Side-chain changes in a nanobody against a NIPSNAP domain-containing protein

The target was a NIPSNAP domain-containing protein from Rhodobacterales.

Target sequence: MPRLLNQFELKPTVELDAFKQAWNAFVEHLVKTGLATKGTPLCKRIPASGYDTDEQRDHTLMAVVEFKDQLQADAAWAAIEDRIEPLGALHREVISLVHEPVFTFWSEL

Starting nanobody sequence, numbered sequentially rather than by an antibody scheme: QVQLVESGGGLVQAEGSLRLSCLVSGDLSKFINKGWYRQAPGKQREFVARIIFADVTKYADSVRGRFTISKDNSKKTLYLQMGSLQPEDTAVYYCRLSRNGEYWGQGTQVTVSS

Predicted starting complex, target first:
Amino acid sequence: MPRLLNQFELKPTVELDAFKQAWNAFVEHLVKTGLATKGTPLCKRIPASGYDTDEQRDHTLMAVVEFKDQLQADAAWAAIEDRIEPLGALHREVISLVHEPVFTFWSEL
Amino acid sequence: QVQLVESGGGLVQAEGSLRLSCLVSGDLSKFINKGWYRQAPGKQREFVARIIFADVTKYADSVRGRFTISKDNSKKTLYLQMGSLQPEDTAVYYCRLSRNGEYWGQGTQVTVSS
């Protein structure tokens, strides 16, 4: 099962609740339209936990989007790149609220 | 097979501007990561700018505020608008596209005279 790990840092003036709303709307649309299977809850990084060993990355929010297979992931990307609405607008809104997000793509073993 | 052809390089005075183009023989929209790199004589190739997932742009610190990456999927072209050029920007500039593998162009020379 493919997974896209998303790591975010909010722009200075962005409220967390506004970002949560934009993110949830984007993921809910992906799931409702068959472009993803689910998204994990948006999580906050705890740098002082004693378990955090990454001293370079400043991103404090993360969530995972899960896909059925590579074909579903490719279809989600194609819809975003082709500006299929409302998905295109939902994606742009998420991206507009964050500073230099990081994405890594994973496959279950 | 996808081919990338850079153009728009040349000789320019310091503080000048250039616009680089990267013409793609295939469908530019298929690539998740679209970017520009450069290599100065005697140095390793370094990142300049990229567009990721259609909407995310990222720049090297040395060019932030002076360079702008953009794309036009209908023209199958990736652009780098370079302003306030300095002699340190002298390099061969390469476009790079990736998704399931990567493709590089042949490069275009940019020379900034003092």

All structures and effects on binding were predicted by computation, and none was measured.

The first round changed the binder's Val56 to Thr in CDR2 and Arg99 to Lys in CDR3, which was predicted to hurt binding. Val56 had rested against the target's Ile95, Pro101 and Phe103, while Arg99 had formed a salt bridge with the target's Asp74. The variant could not be placed reliably. A hydroxyl may have suited that nonpolar patch poorly, or lysine may have paired less well with the acid. The starting design remained the incumbent, the best so far.

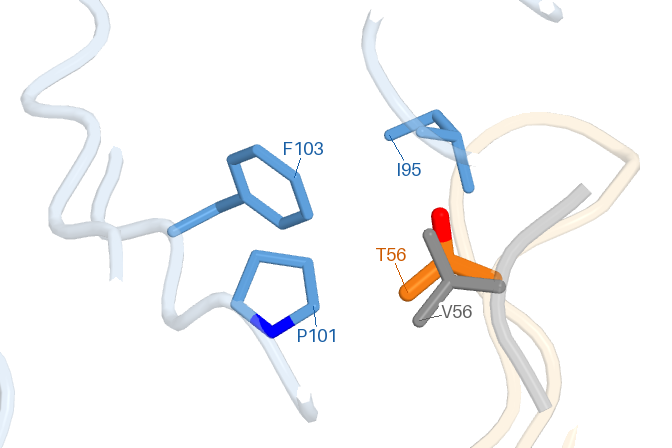
Val56 to Thr beside the target's Ile95, Pro101 and Phe103, with the old side chain gray, the new one orange and target residues blue. Each close-up shows one of several predicted models, with close polar atoms joined by dashes; the text follows the consensus of the predictions, so the two can differ.

In the model, changing Arg99 to Tyr appeared to leave the nanobody better at binding. The salt bridge gave way to a tyrosine that both hydrogen-bonded to the target's Asp74 and lay against it, suggesting that a polar ring offered more here than a charge. Elsewhere, the binder's Ile52 met the target's Phe103, and its Asp55 lost touch with the target's His91 and Ile95. This variant became the incumbent.

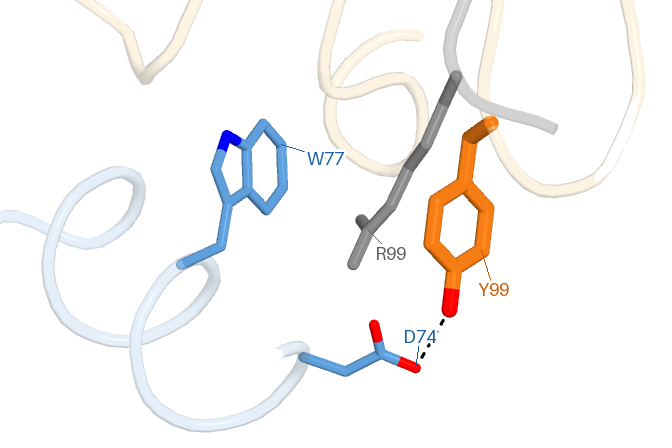
Arg99 to Tyr, with the target's Asp74 and Trp77.

Once Asn100 in CDR3 was changed to Tyr, binding was expected to increase over the incumbent. The asparagine had held no steady contact, whereas the tyrosine leaned on the target's Gln70 and hydrogen-bonded to it, probably thanks to its longer reach. The gain came even though the binder's Lys71 sat near the target's Arg83, another positive charge. Tyr100 was carried forward with Tyr99.

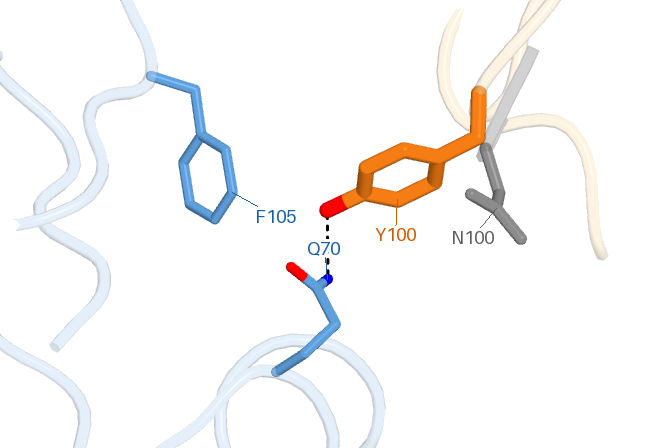
Asn100 to Tyr, with the target's Gln70 and Phe105.

For Tyr99 to Thr, the predicted effect was a large decrease in binding. Threonine kept a hydroxyl but made no lasting contact, presumably being too short to reach the target's Asp74 as tyrosine had. The binder's Asp55 recovered its hydrogen bond and packing with the target's His91, which did not compensate. The incumbent kept Tyr99.

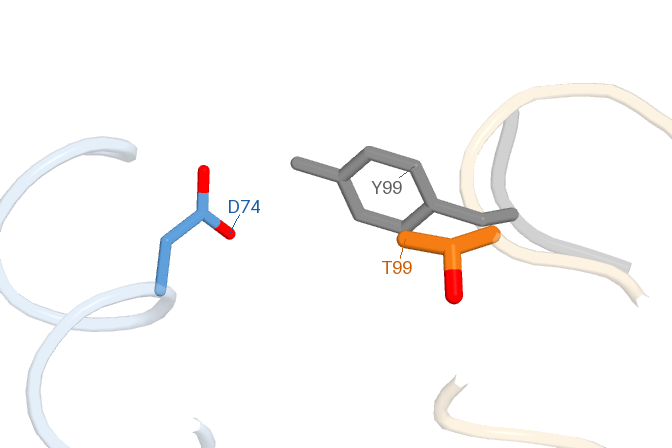
Tyr99 to Thr, with the target's Asp74.

With Ser29 to Arg and Phe31 to Trp installed in CDR1, the nanobody was predicted to be a superior binder. Arg29 preserved serine's contact with the target's Glu81 and added a salt bridge to the neighboring Asp82. Phe31 had only grazed the target's Trp77, and Trp31 found no steady partner. The binder's Lys34 lost its salt bridge to Glu81, and its Asp55 left the target's Arg92. The new charge pair was a plausible source of the gain, but neither change was tested alone. Both entered the incumbent.

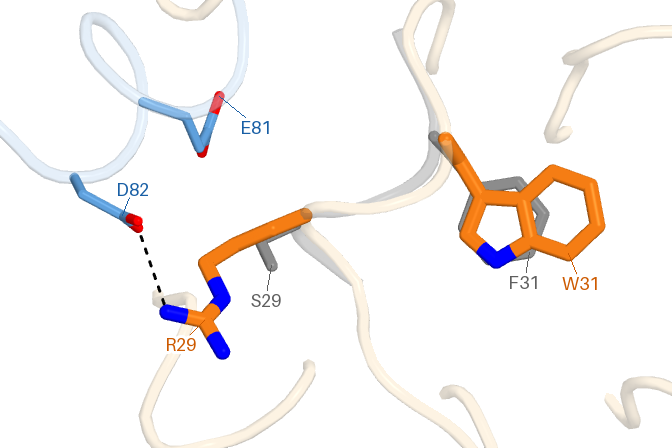
Ser29 to Arg and Phe31 to Trp, with the target's Glu81 and Asp82.

The next round took up Phe53 to Tyr and Asp55 to Phe in CDR2, which greatly hurt predicted binding. Phe53 had nestled against the target's Leu4, Trp77 and Phe103, and Asp55 had formed a salt bridge with the target's Arg83. No dependable complex emerged. Adding a hydroxyl among nonpolar groups and removing a charge pair could each have been costly, and neither change was kept.

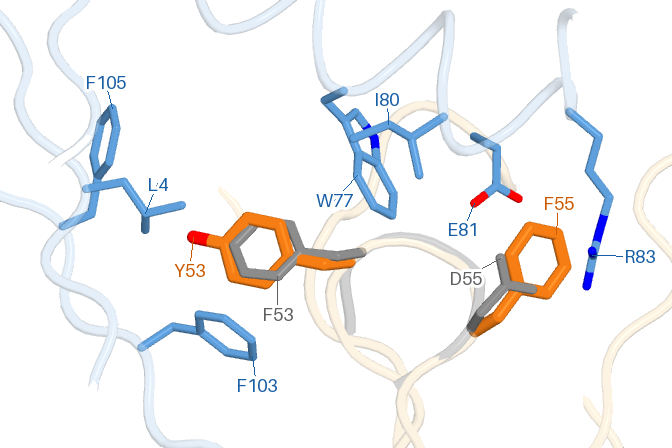
Phe53 to Tyr and Asp55 to Phe, with target residues including Leu4, Trp77, Arg83 and Phe103.

As modelled, Tyr99 to Ala left the nanobody far worse at binding, and it was discarded. A methyl group could supply neither tyrosine's hydrogen bond to the target's Asp74 nor its broad packing surface. That loss may explain why the variant had no well-defined position on the target.

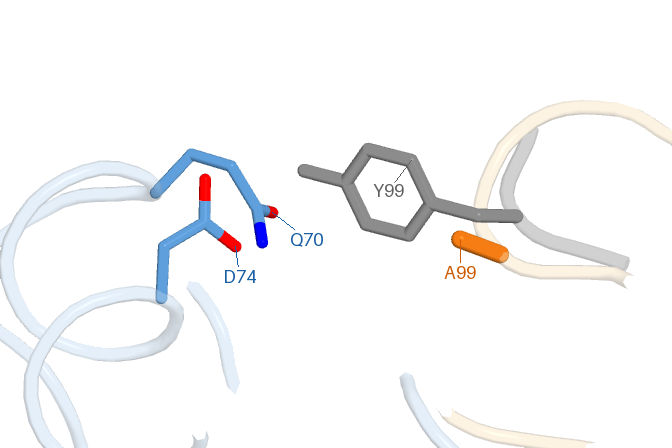
Tyr99 to Ala, with the target's Gln70 and Asp74.

When Ile32 to Leu in CDR1 was combined with Asp55 to Glu, binding was expected to stay about level. Leucine, like isoleucine, only brushed the target's Trp77. Glu55 gave up the salt bridge with the target's Arg83 and lay against its Arg92, while the binder's Lys71 was no longer close to Arg83. A lost attraction and an eased repulsion may have cancelled out. The incumbent stood.

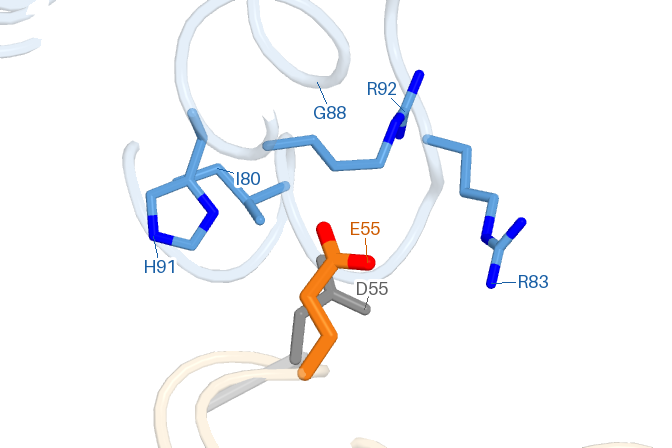
Asp55 to Glu, with target residues including Arg83, His91 and Arg92.

The computed result for Ile32 to Leu together with Ala54 to Asn in CDR2 was a decrease in binding. Leu32 now sat more fully against the target's Trp77. Asn54 retained alanine's contacts with the target's Ile80 and Glu81 and hydrogen-bonded to the Ile80 backbone, and the binder's Lys34 regained its salt bridge. These added contacts did not explain the decline, though taking an amide out of water can cost more than a hydrogen bond repays. The pair was dropped.

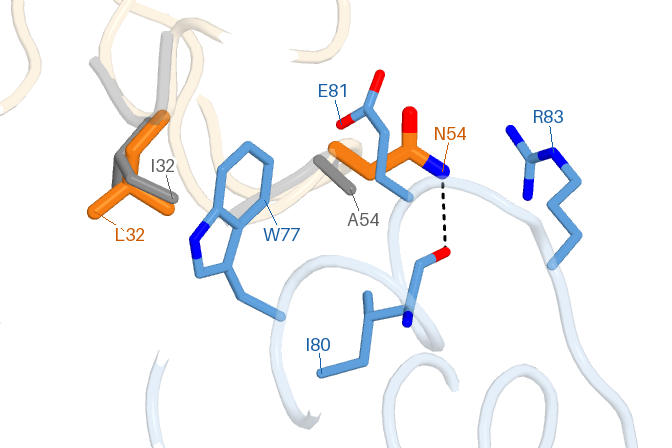
Ala54 to Asn and Ile32 to Leu, with the target's Trp77, Ile80, Glu81 and Arg83.

With Phe53 to Ser and Tyr99 to Asp in place, the nanobody was predicted to be a far inferior binder. Its placement was uncertain, so any reason rested on the old contacts. Serine removed the ring that had met the target's Leu4, Trp77 and Phe103, and aspartate put a negative charge where tyrosine had faced the target's Asp74. The incumbent was unchanged.

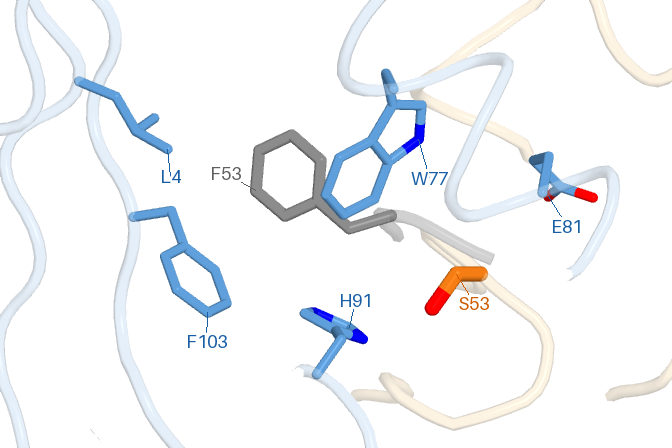
Phe53 to Ser, with target residues including Leu4, Trp77 and Phe103.

Next came Tyr99 to Ser and Tyr100 to Gly, which badly hurt modelled binding. The tyrosines had provided packing and hydrogen bonds to the target's Asp74 and Gln70, about one helical turn apart. Without them no convincing complex was found, perhaps because the small replacements could not reach the helix and glycine loosened the loop. Both tyrosines stayed.

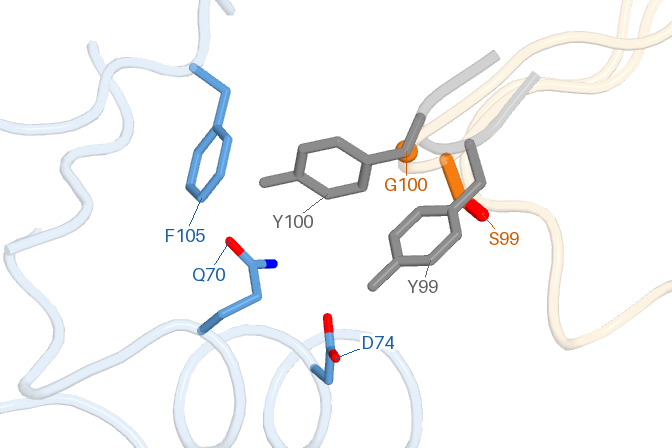
Tyr99 to Ser and Tyr100 to Gly, with the target's Gln70, Asp74 and Phe105.

In the model, Asp55 to Glu alone appeared to leave binding no better or worse. The longer acid exchanged the salt bridge to the target's Arg83 for a hydrogen bond to its His91 and packing against His91 and Arg92. The binder's Lys71 again ceased to crowd Arg83. This position seemed able to switch partners at little cost, and the incumbent retained Asp55.

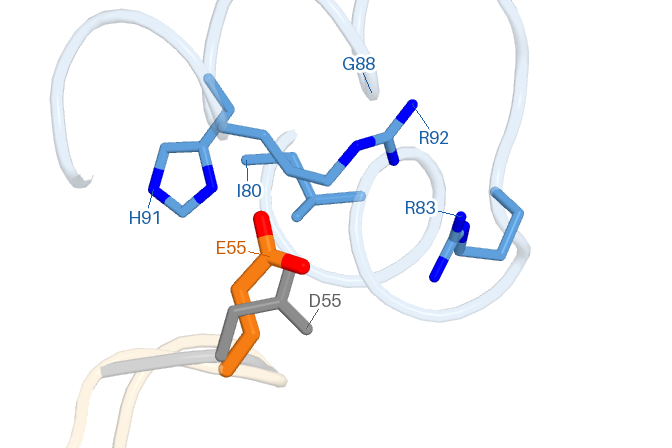
Asp55 to Glu, with the target's Ile80, Arg83, Gly88, His91 and Arg92.

Once Phe53 to Tyr was paired with Asp55 to Thr, binding was expected to fall far below the incumbent's. The binder lacked a trustworthy position, leaving its former contacts with the target's nonpolar patch and Arg83 in doubt. Tyr53 had now fared poorly beside both a large and a small residue at position 55. That cast suspicion on its hydroxyl, but both variants also lacked the acid. Neither change was adopted.

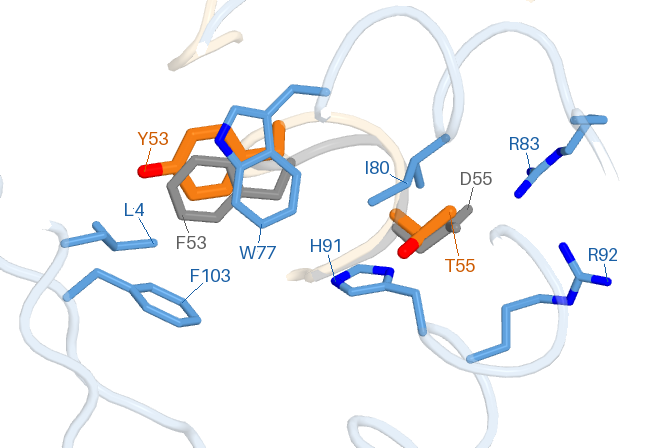
Phe53 to Tyr and Asp55 to Thr, laid onto the earlier design's pose, with target residues including Trp77, Arg83 and Phe103.

For Ile32 to Leu alone, the predicted change in binding was essentially none, and Ile32 stayed. Leucine settled against the target's Trp77, which isoleucine had only skimmed, yet the closer fit brought no clear benefit. This neutral result pointed to Asn54 as the likelier cause of the decline when those two changes were combined.

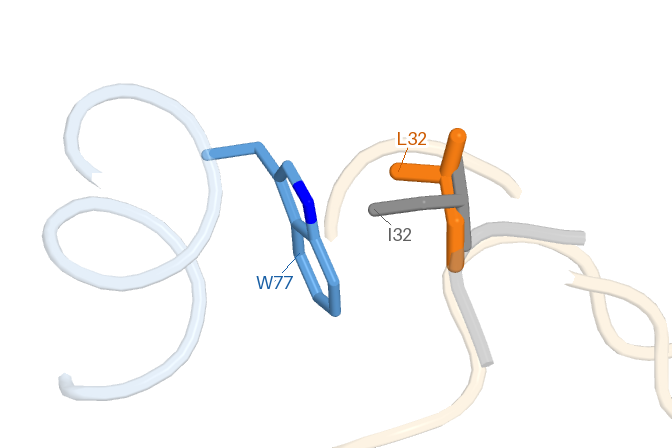
Ile32 to Leu, with the target's Trp77.

Carrying Phe53 to Leu and Tyr100 to Glu, the nanobody was predicted to be a much poorer binder. Leu53 still touched the target's Trp77 and Phe103 but no longer reached its Leu4. The new glutamate kept none of tyrosine's hold on the target's Gln70. Contact thinned at both sites, so the loss could not be assigned to either, and the variant was set aside.

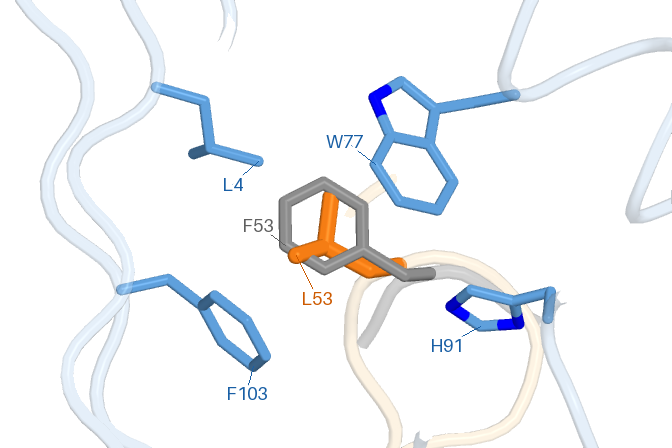
Phe53 to Leu, with the target's Leu4, Trp77, His91 and Phe103.

Another round changed Phe53 to Trp and Ala54 to Val, and predicted binding suffered greatly. Trp53 kept phenylalanine's partners and added the target's Ile80, while Val54 added the target's Trp77 to alanine's. The binder's Arg29 gained a backbone hydrogen bond with Trp77, but its Asp55 lost the salt bridge to Arg83. Enlarging adjacent residues may have crowded CDR2 out of its preferred fit. The incumbent held.

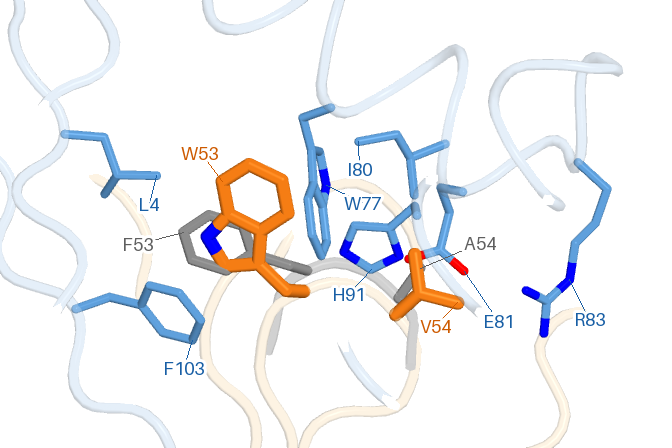
Phe53 to Trp and Ala54 to Val, with target residues including Trp77, Ile80, Glu81 and Arg83.

Modelled by itself, Tyr99 to Asp left the nanobody far worse at binding and was rejected. No reliable arrangement replaced the one in which tyrosine had engaged the target's Asp74. Repulsion between the acids may have contributed, but neutral threonine and alanine had also done badly, so loss of the long, hydrogen-bonding ring was the more general explanation.

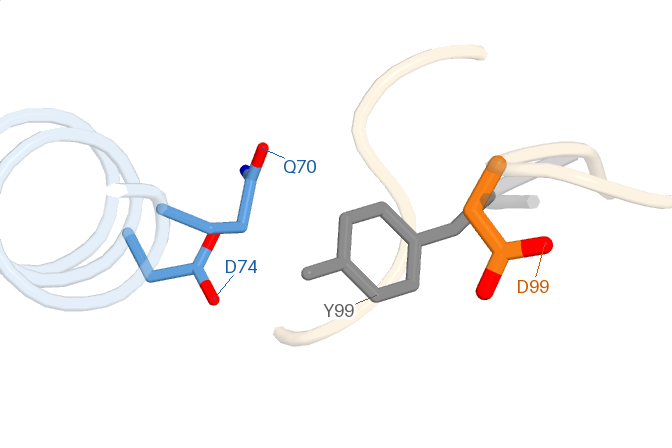
Tyr99 to Asp, with the target's Gln70 and Asp74.

When Phe53 to Trp came with Asp55 to Gln, binding was expected to decrease, and the incumbent remained. Trp53 again reached the target's Ile80 as well as Leu4, Trp77 and Phe103. Uncharged Gln55 rested on the target's Arg92 in place of the bridge to Arg83. Glutamate had made a similar switch without penalty, which suggested that the bulkier ring or the missing charge was responsible.

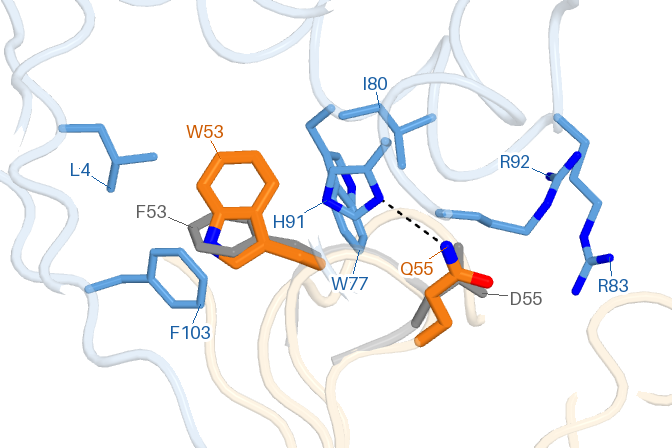
Phe53 to Trp and Asp55 to Gln, with target residues including Trp77, Ile80, Arg83 and Arg92.

The best design overall carried Ser29 to Arg, Phe31 to Trp, Arg99 to Tyr and Asn100 to Tyr. It was predicted to bind far better than the starting nanobody, with a confidently modelled interface.

Final sequence: QVQLVESGGGLVQAEGSLRLSCLVSGDLRKWINKGWYRQAPGKQREFVARIIFADVTKYADSVRGRFTISKDNSKKTLYLQMGSLQPEDTAVYYCRLSYYGEYWGQGTQVTVSS

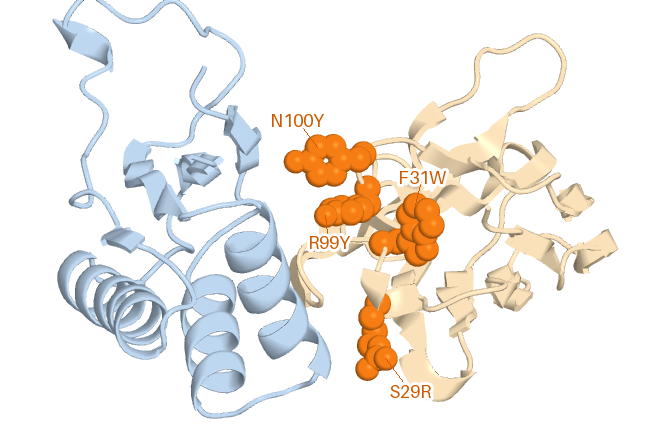
The whole final complex, with the target pale blue, the binder pale orange and side chains that differ from the start as orange spheres.

Against this target, the predictions favored tyrosines at binder positions 99 and 100, combining packing with hydrogen bonds to the target's Asp74 and Gln70. Each helped as a single change. They also favored Arg29 beside the target's acidic Glu81 and Asp82, although its benefit was never separated from that of Trp31.

In CDR2, the favored design covered the target's nonpolar surface with Phe53 against Leu4, Trp77 and Phe103, Ile52 against Phe103, and Val56 against Ile95, Pro101 and Phe103. It kept a small Ala54 beside the target's Ile80 and Glu81, and an acid at position 55, where Asp and Glu served about equally. From the binder's framework, Arg64 paired with the target's Glu100, and Lys71 and Asn73 with its Glu81, though none of these was varied.

The predictions argued most directly against short side chains at binder position 99. On the weaker evidence of paired changes, they also discouraged smaller, larger or more polar replacements for Phe53, extra bulk at 54, loss of the acid at 55 and a polar group at 56. Added contacts alone did not reliably improve predicted binding.